Shaping a nanobody against an insect fatty acid-binding protein

The target is fatty acid-binding protein 1 from Manduca sexta, the tobacco hornworm.

Target sequence: MAYLGKVYKFDREENFDGFLKSIGLSEEQVQKYLQYKPSSQLVKEGDKYKYISVSSDGTKETVFESGVETDDVVQGGLPIKTTYTVDGNTVTQVVNSAQGSATFKREYNGDELKVTITSSEWDGVAYRYYKA

Starting nanobody (VHH) sequence: EVQLVESGGGVVQPGGSLRLSCAASGFTDRTGAMYWYRQAAGIERELIAAILSRGNTYYVDSVKGRFTISRDNSENTMYLQMNSLRAEDTGLYYCARIEEVERRGKKRSGLIWGQGTLVTVSS

Predicted structure:
Amino acid sequence: MAYLGKVYKFDREENFDGFLKSIGLSEEQVQKYLQYKPSSQLVKEGDKYKYISVSSDGTKETVFESGVETDDVVQGGLPIKTTYTVDGNTVTQVVNSAQGSATFKREYNGDELKVTITSSEWDGVAYRYYKA
Amino acid sequence: EVQLVESGGGVVQPGGSLRLSCAASGFTDRTGAMYWYRQAAGIERELIAAILSRGNTYYVDSVKGRFTISRDNSENTMYLQMNSLRAEDTGLYYCARIEEVERRGKKRSGLIWGQGTLVTVSS
């Protein structure tokens, strides 16, 4: 899989503020997440994966197995339960929290990464785009 | 019936230490993530530390290096060792756990809370 080990830098986003508001975050939390623009890197370590995000706030690493639910704390202190599923050039993350359920579909295409964001309680869609 | 019970709160002087405990009962998953929250007067509860099912931990910056979260799965108990306490650490300390809940036929993750234990750091 050609995307493993590549570092994708944040490029742009569409309607991410709409998504953040849809899940009931406070205005302060919305502004905090709008400013969070980490790089993204996915590596494979044995039969597990490590998702690495690097920002001015430091490095966050999440180890997962495809299809296996795990818990996490996202940047900003929000507890979640999450499942990553790796399928070819697509890595889909389902997130469950007290704020609801959301899906982050990561589609890798060469030097481009497109993340499509939907929520069970929201009829909109958001996007975040990254370039290697 | 699921239950979380905090203990170990009290009054200490600045620079002192306390160890909080959170006893969990009724949960079928003894290895699930557990969290410590703090609530100061007039402020919403804030997450301060977490211990996840895989053993990794998270801390907010204001407590890093001073607080240590741990747990004993055989005793179904989580701990928070608080060192170098400061006046701003005063508040109610809650343990919490994510559980799946069902609302309108949909699964959601919700928080189960304990009753809280009071920590007062006198200045």
């Amino acid at each position: 899989m050609a995307y493993l080990g590549k570092v994708y830098k944040f490029d742009r986003e569409e309607n991410f503020d709409g998504f953040l508001k849809s899940i009931g975050l406070s205005e302060e939390q919305v502004q905090k997440y709008l400013q969070y623009k980490p790089s993204s890197q996915l590596v494979k370590e044995g039969d597990k994966y490590k998702y690495i995000s690097v920002s001015s706030d430091g490095t966050k690493e999440t180890v997962f197995e495809s299809g296996v639910e795990t818990d996490d704390v996202v940047q900003g202190g929000l507890p979640i339960k999450t499942t990553y599923t790796v399928d070819g050039n697509t890595v889909t993350q389902v997130v469950n929290s007290a704020q609801g359920s959301a899906t982050f579909k990561r589609e890798y295409n060469g030097d481009e990464l497109k993340v499509t964001i939907t929520s069970s309680e929201w009829d909109g869609v958001a996007y975040r785009y990254y370039k290697a | 019936e699921v239950q979380l019970v905090e203990s170990g709160g009290g009054v200490v002087q600045p620079g002192g230490s306390l160890r909080l405990s959170c006893a969990a009962s009724g949960f079928t998953d003894r290895t699930g993530a557990m969290y410590w929250y703090r609530q100061a007067a007039g402020i919403e509860r804030e997450l301060i530390a977490a211990i996840l099912s895989r053993g990794n931990t998270y801390y907010v910056d204001s407590v890093k290096g001073r607080f240590t979260i741990s747990r004993d799965n055989s005793e179904n108990t989580m701990y928070l060792q608080m060192n170098s306490l400061r006046a701003e650490d005063t508040g109610l300390y809650y343990c919490a756990r994510i559980e799946e809940v069902e609302r309108r036929g949909k699964k959601r993750s919700g928080l189960i809370w304990g009753q809280g234990t009071l920590v007062t750091v006198s200045s």

The site covers several strands of the target and the loops beside them. It has an acidic stretch (E69, D71, D72), a nonpolar patch (V73, G77, P79), and a surface running from K81 past N96 and S97 to E121.

Every structure and outcome here is computed, and none rests on a binding measurement. Each round mutates the best nanobody so far, called the reference, and is compared with it. Residues belong to the nanobody unless marked as the target's, and numbering is sequential along each chain rather than by an antibody scheme.

1. A33K and R54Q change CDR1 and CDR2 together. A33 rests against target D71 and makes a backbone hydrogen bond to it, while R54 bonds to the backbone of target V63. The pair is predicted to weaken binding greatly. No reliable bound arrangement emerges. Lysine may be too long for alanine's space, though the two effects cannot be separated here.

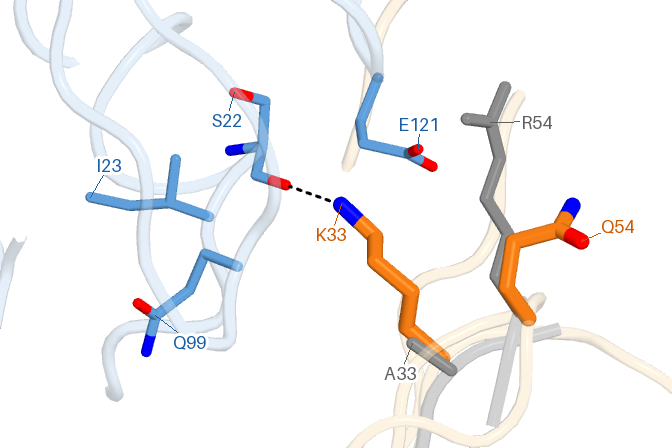
A33K and R54Q with the old binder overlaid on the new pose, showing old side chains in gray, new ones in orange, and target S22, I23, Q99 and E121 in blue. These views use one predicted model apiece and draw its polar contacts as dashes; a bond that most other predictions lack is treated as absent in the text.

2. L52R replaces a leucine lying against target D71 and D72, and R108A removes an arginine that forms a salt bridge with target E121. Predicted binding is far weaker, and the nanobody's placement becomes uncertain. Arginine might seem a natural partner for two aspartates, but it may fit their surface less well than leucine does.

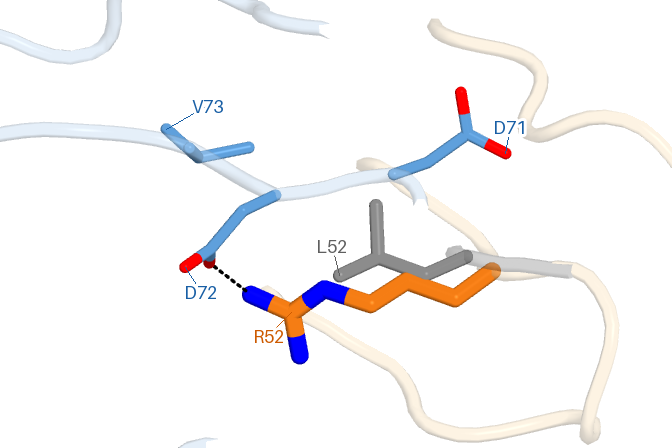
L52R beside target D71, D72 and V73.

3. G32A adds a methyl group to a CDR1 glycine that only grazes target D71. This is predicted to weaken binding slightly. Alanine makes the same faint contact, and the shifts elsewhere, such as Y35 reaching target V73, look harmless or helpful. The contacts do not explain the loss.

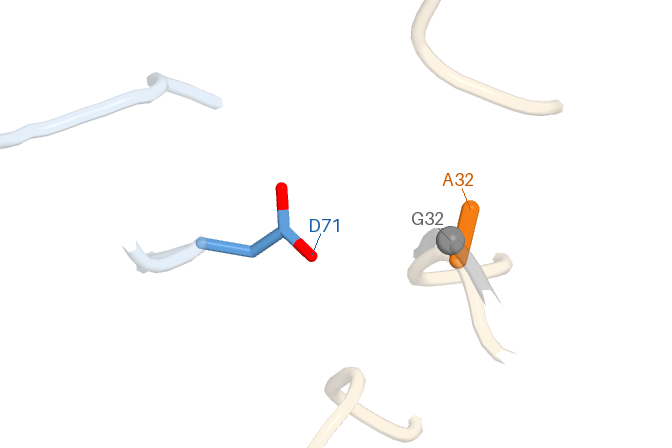
G32A next to target D71.

4. L52R returns with Y58D, altering two CDR2 contacts: leucine against target D71 and D72, and tyrosine against target V73. Together they are predicted to weaken binding sharply, leaving no trustworthy complex to inspect. Both put a charge where an uncharged side chain meets the target, and shielding charges from water could be costly.

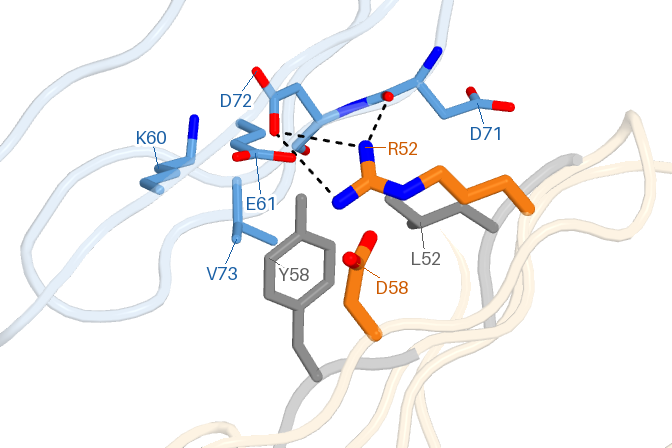
L52R and Y58D with target K60, E61, D71, D72 and V73.

5. R54N shortens the side chain that hydrogen-bonds to the backbone of target V63. Predicted binding is essentially unchanged, and the reference stays. Asparagine finds no lasting partner, which suggests that this bond is dispensable and casts suspicion on A33K in round 1.

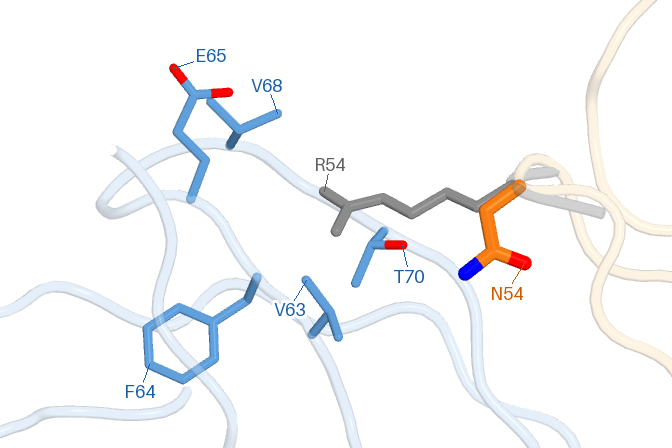
R54N near target V63, E65 and T70.

6. Y35K replaces a CDR1 ring that sits on target P79, while R108N removes the CDR3 charge paired with target E121. The result is a large predicted weakening, with no dependable pose. Aromatic rings pack well against proline, and a flexible, charged lysine is probably a poor substitute, although either mutation could contribute.

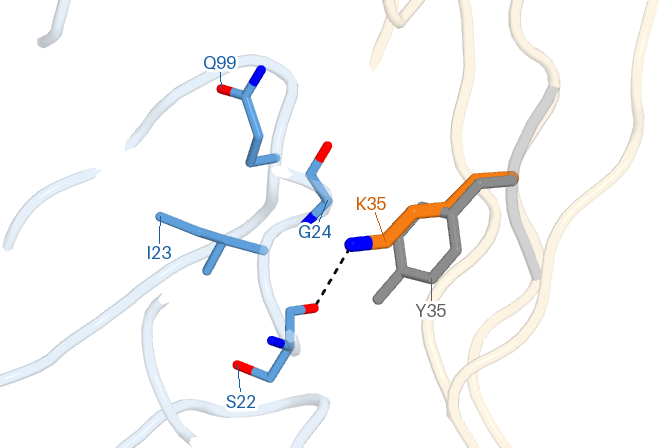
Y35K with the old binder overlaid on the new pose, alongside target S22, I23, G24 and Q99.

7. R108H alone changes the arginine that pairs with target E121. Binding is predicted to stay about level, so the mutation is not kept. Histidine only brushes target S97 and G100, while K106 and K107 settle against target S120 and N96. The salt bridge seems optional, pointing toward the partner mutations in rounds 2 and 6.

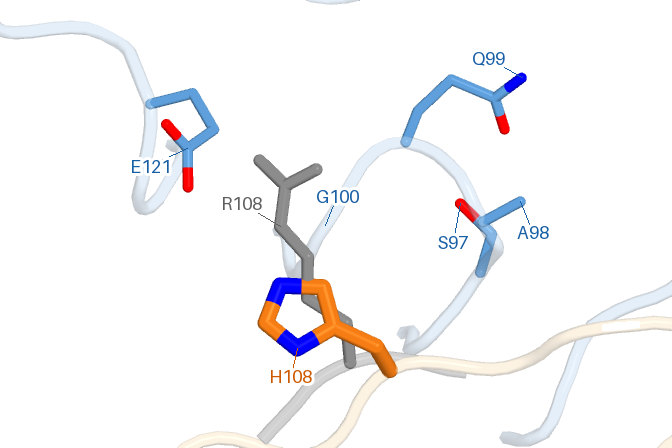
R108H with target S97, G100 and E121.

8. S53N and R108T come next. S53 in CDR2 hydrogen-bonds to target D71 through both backbone and side chain, and R108 pairs with target E121. Modelled binding weakens severely, and the complex cannot be placed with confidence. Since position 108 tolerates histidine, the likelier cause is that asparagine disrupts serine's compact grip on the carboxylate.

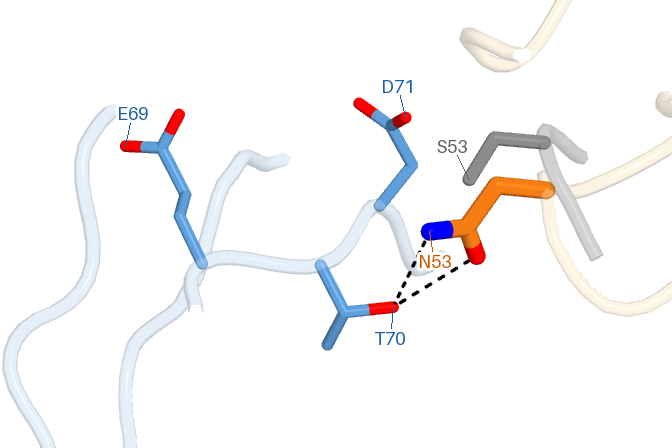
S53N beside target E69, T70 and D71.

9. Y58K swaps the tyrosine lying on target V73 for lysine. This single mutation is predicted to weaken binding greatly. There is no reliable pose from which to read new contacts, but valine's nonpolar side chain probably needs a broader cover than lysine offers. That would also fit the Y58D variant in round 4.

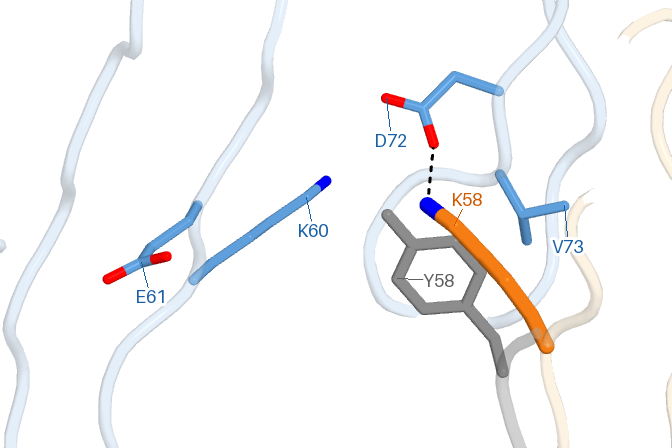
Y58K with target K60, E61, D72 and V73.

10. G32D and L52M change the glycine at the fringe of target D71 and the leucine against target D71 and D72. The pair is predicted to strengthen binding and becomes the reference. D32 forms a salt bridge with target K81, despite sitting near the like-charged target D71, and M52 contacts target D71 and V73. Either the charge pair or the altered packing could account for the gain.

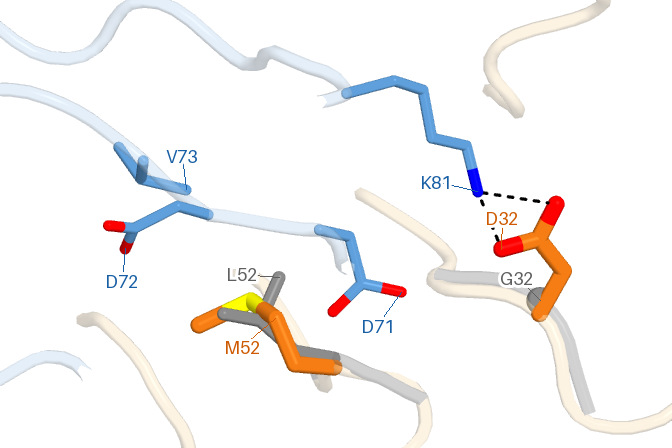
G32D and L52M among target D71, D72, V73 and K81.

11. Y35A removes the ring on target P79, and I98M changes a CDR3 residue touching target P79, I80 and K81. Predicted binding falls steeply, with no convincing complex. Both mutations affect the cover over the same proline, so lost nonpolar packing is plausible, though neither can be singled out.

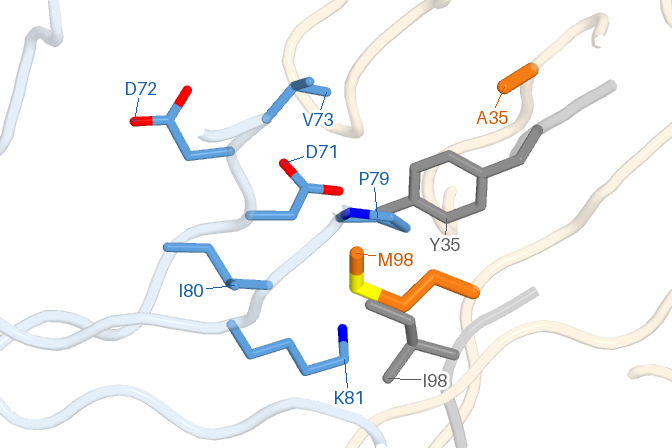
Y35A and I98M near target V73, P79, I80 and K81.

12. M52Y puts a ring where methionine meets target D71 and V73, and K107A trims a lysine resting on target N96. This combination is predicted to weaken binding substantially, and its pose is unresolved. Position 52 accommodates leucine and methionine, so a rigid tyrosine may be too bulky, but the lost lysine could also matter.

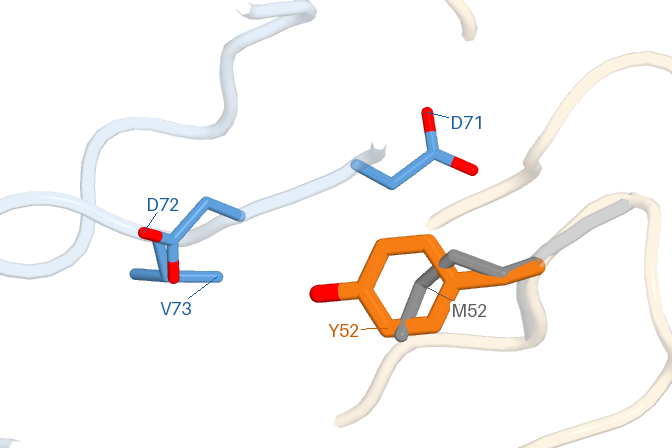
M52Y with the old binder overlaid on the new pose, beside target D71, D72 and V73.

13. I98F enlarges the residue on target P79, I80 and K81. E100N neutralizes a glutamate that touches target K81 but lies near the acidic target E69. Predicted binding hardly moves, and neither is kept. F98 holds the same contacts and adds target S97, while N100 has no steady partner and S109 loses target S97. Gains and losses may cancel.

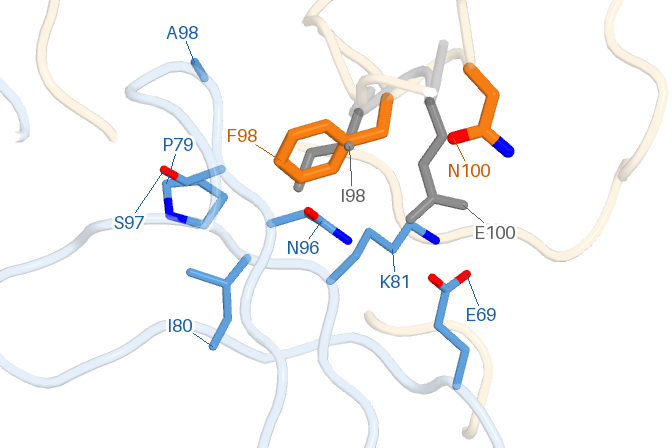
I98F and E100N with target E69, P79, I80, K81 and S97.

14. K107R and S109F alter CDR3 residues that lie against target N96 and S97, respectively. They are predicted to strengthen binding slightly, and both enter the reference. R107 forms a salt bridge with target E69, and F109 spreads across target K81, N96 and S97. E100 no longer sits close to target E69 or touches target K81. Better charge matching and broader packing could each help.

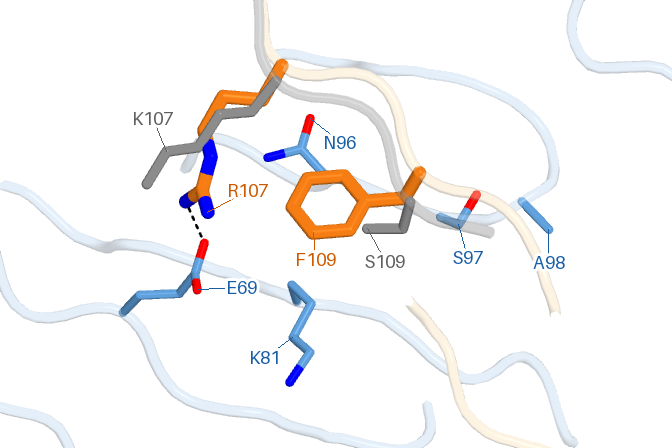
K107R and S109F near target E69, K81, N96 and S97.

15. R103S shortens a CDR3 arginine with no lasting target contact. The prediction is much the same, so the reference stands. Serine is equally unengaged. Elsewhere, R54 gains a hydrogen bond to target T70 and R108 loses its salt bridge with target E121, again suggesting that the bridge is expendable.

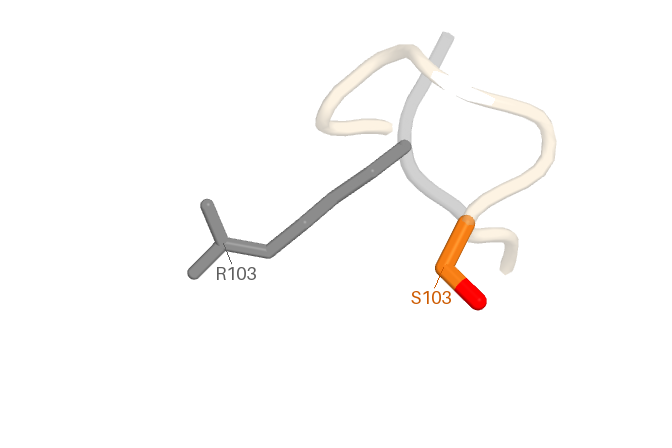
R103S, with no target residue close enough to draw.

16. M52L restores leucine where methionine touches target D71 and V73. No clear change in binding is predicted, and methionine stays. Leucine returns to target D71 and D72. Because the two side chains look interchangeable in this background, G32D is the likelier source of the gain in round 10.

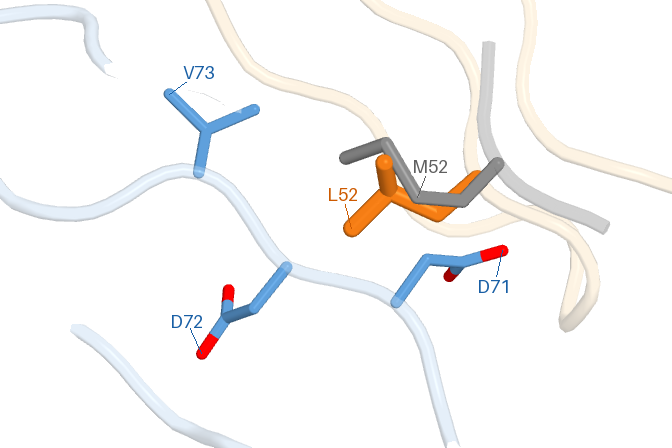
M52L beside target D71, D72 and V73.

17. F109L replaces the ring lying across target K81, N96 and S97. Binding is predicted to strengthen a little, making this the reference. Leucine keeps those contacts, reaches target I80 and forms a backbone-to-backbone hydrogen bond with target S97. K106 and R108 also gain bonds to the target backbone, at S120 and A98. The smaller, branched side chain may let CDR3 settle closer.

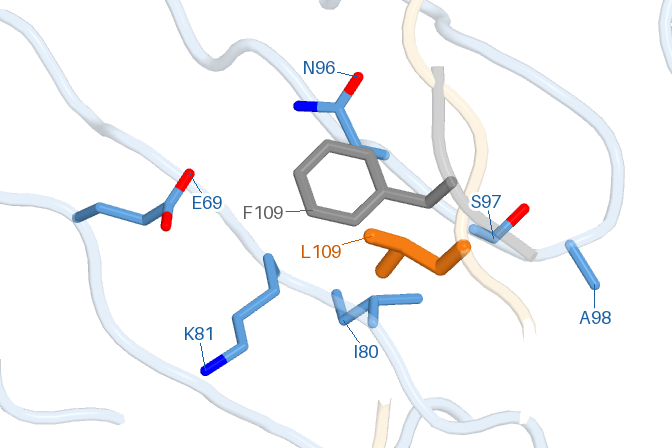
F109L with target I80, K81, N96, S97 and A98.

18. A33E introduces glutamate where alanine sits against target D71. It is predicted to weaken binding drastically, and no credible pose remains. Charge repulsion may contribute, but the variant with lysine here also fares badly, so lack of room is the explanation that fits both.

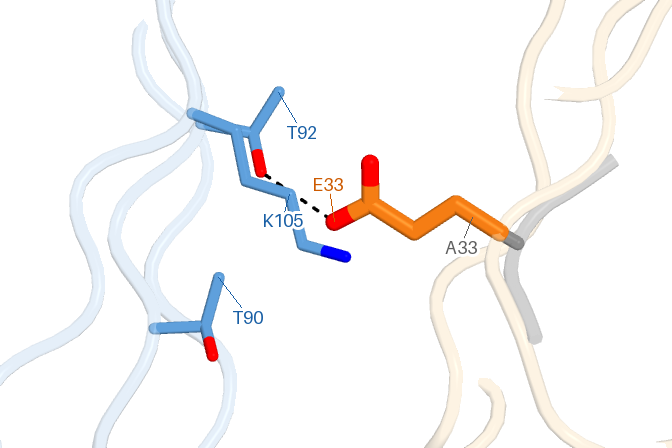
A33E with the old binder overlaid on the new pose, near target T90, T92 and K105.

19. R54S removes a positive charge now close to target K48. R108K changes an arginine that bonds to the backbone of target A98, lies along target Q99 and G100, and pairs with target E121. Predicted binding is about the same, and neither is adopted. Both new residues lack steady contacts, and L109 loses its backbone bond to target S97. Reduced repulsion and renewed contact between I98 and target P79 may compensate.

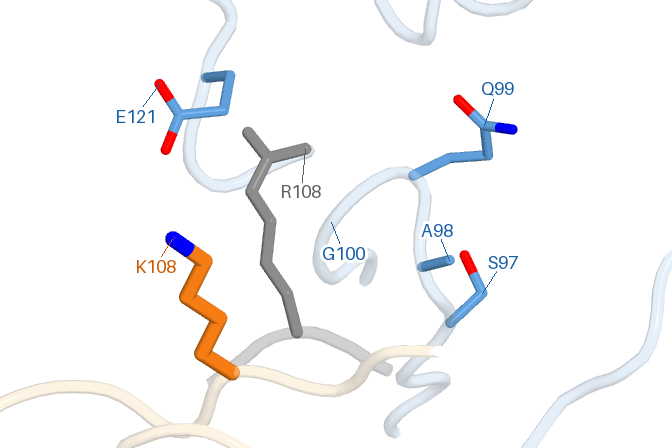
R108K near target S97, A98, Q99, G100 and E121.

The best design overall comes from round 17 and carries G32D, L52M, K107R and S109L relative to the start. It is predicted to bind far more strongly than the starting nanobody, with moderate confidence in the modelled interface.

Final sequence: EVQLVESGGGVVQPGGSLRLSCAASGFTDRTDAMYWYRQAAGIERELIAAIMSRGNTYYVDSVKGRFTISRDNSENTMYLQMNSLRAEDTGLYYCARIEEVERRGKRRLGLIWGQGTLVTVSS

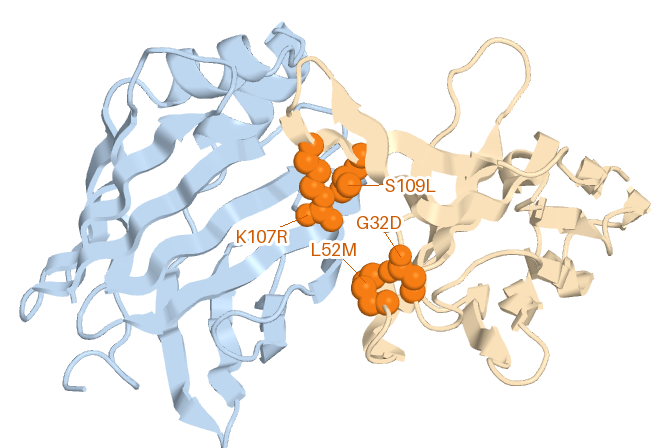
The whole final complex, with the target in pale blue, the nanobody in pale orange and side chains that differ from the start as orange spheres.

The predictions favor a snug fit around target D71, with a small alanine at 33, a hydrogen-bonding serine at 53, and leucine or methionine at 52. Over the target's V73 and P79 patch, they favor the nonpolar surfaces of Y35, Y58 and the framework residue L47, with isoleucine or phenylalanine nearby at 98. The evidence is most direct for A33 and Y58, since Y35 and S53 change only in pairs and L47 is untested.

Around that core, the predictions favor aspartate at 32 to meet target K81, and leucine at 109 to seat CDR3 against target N96 and S97. Arginine at 107 suits target E69, although its effect is never isolated. The arginines at 54, 103 and 108 appear replaceable. The changes to avoid are long or charged side chains at 33, loss of the rings at 35 and 58, and probably arginine or tyrosine at 52 and asparagine at 53.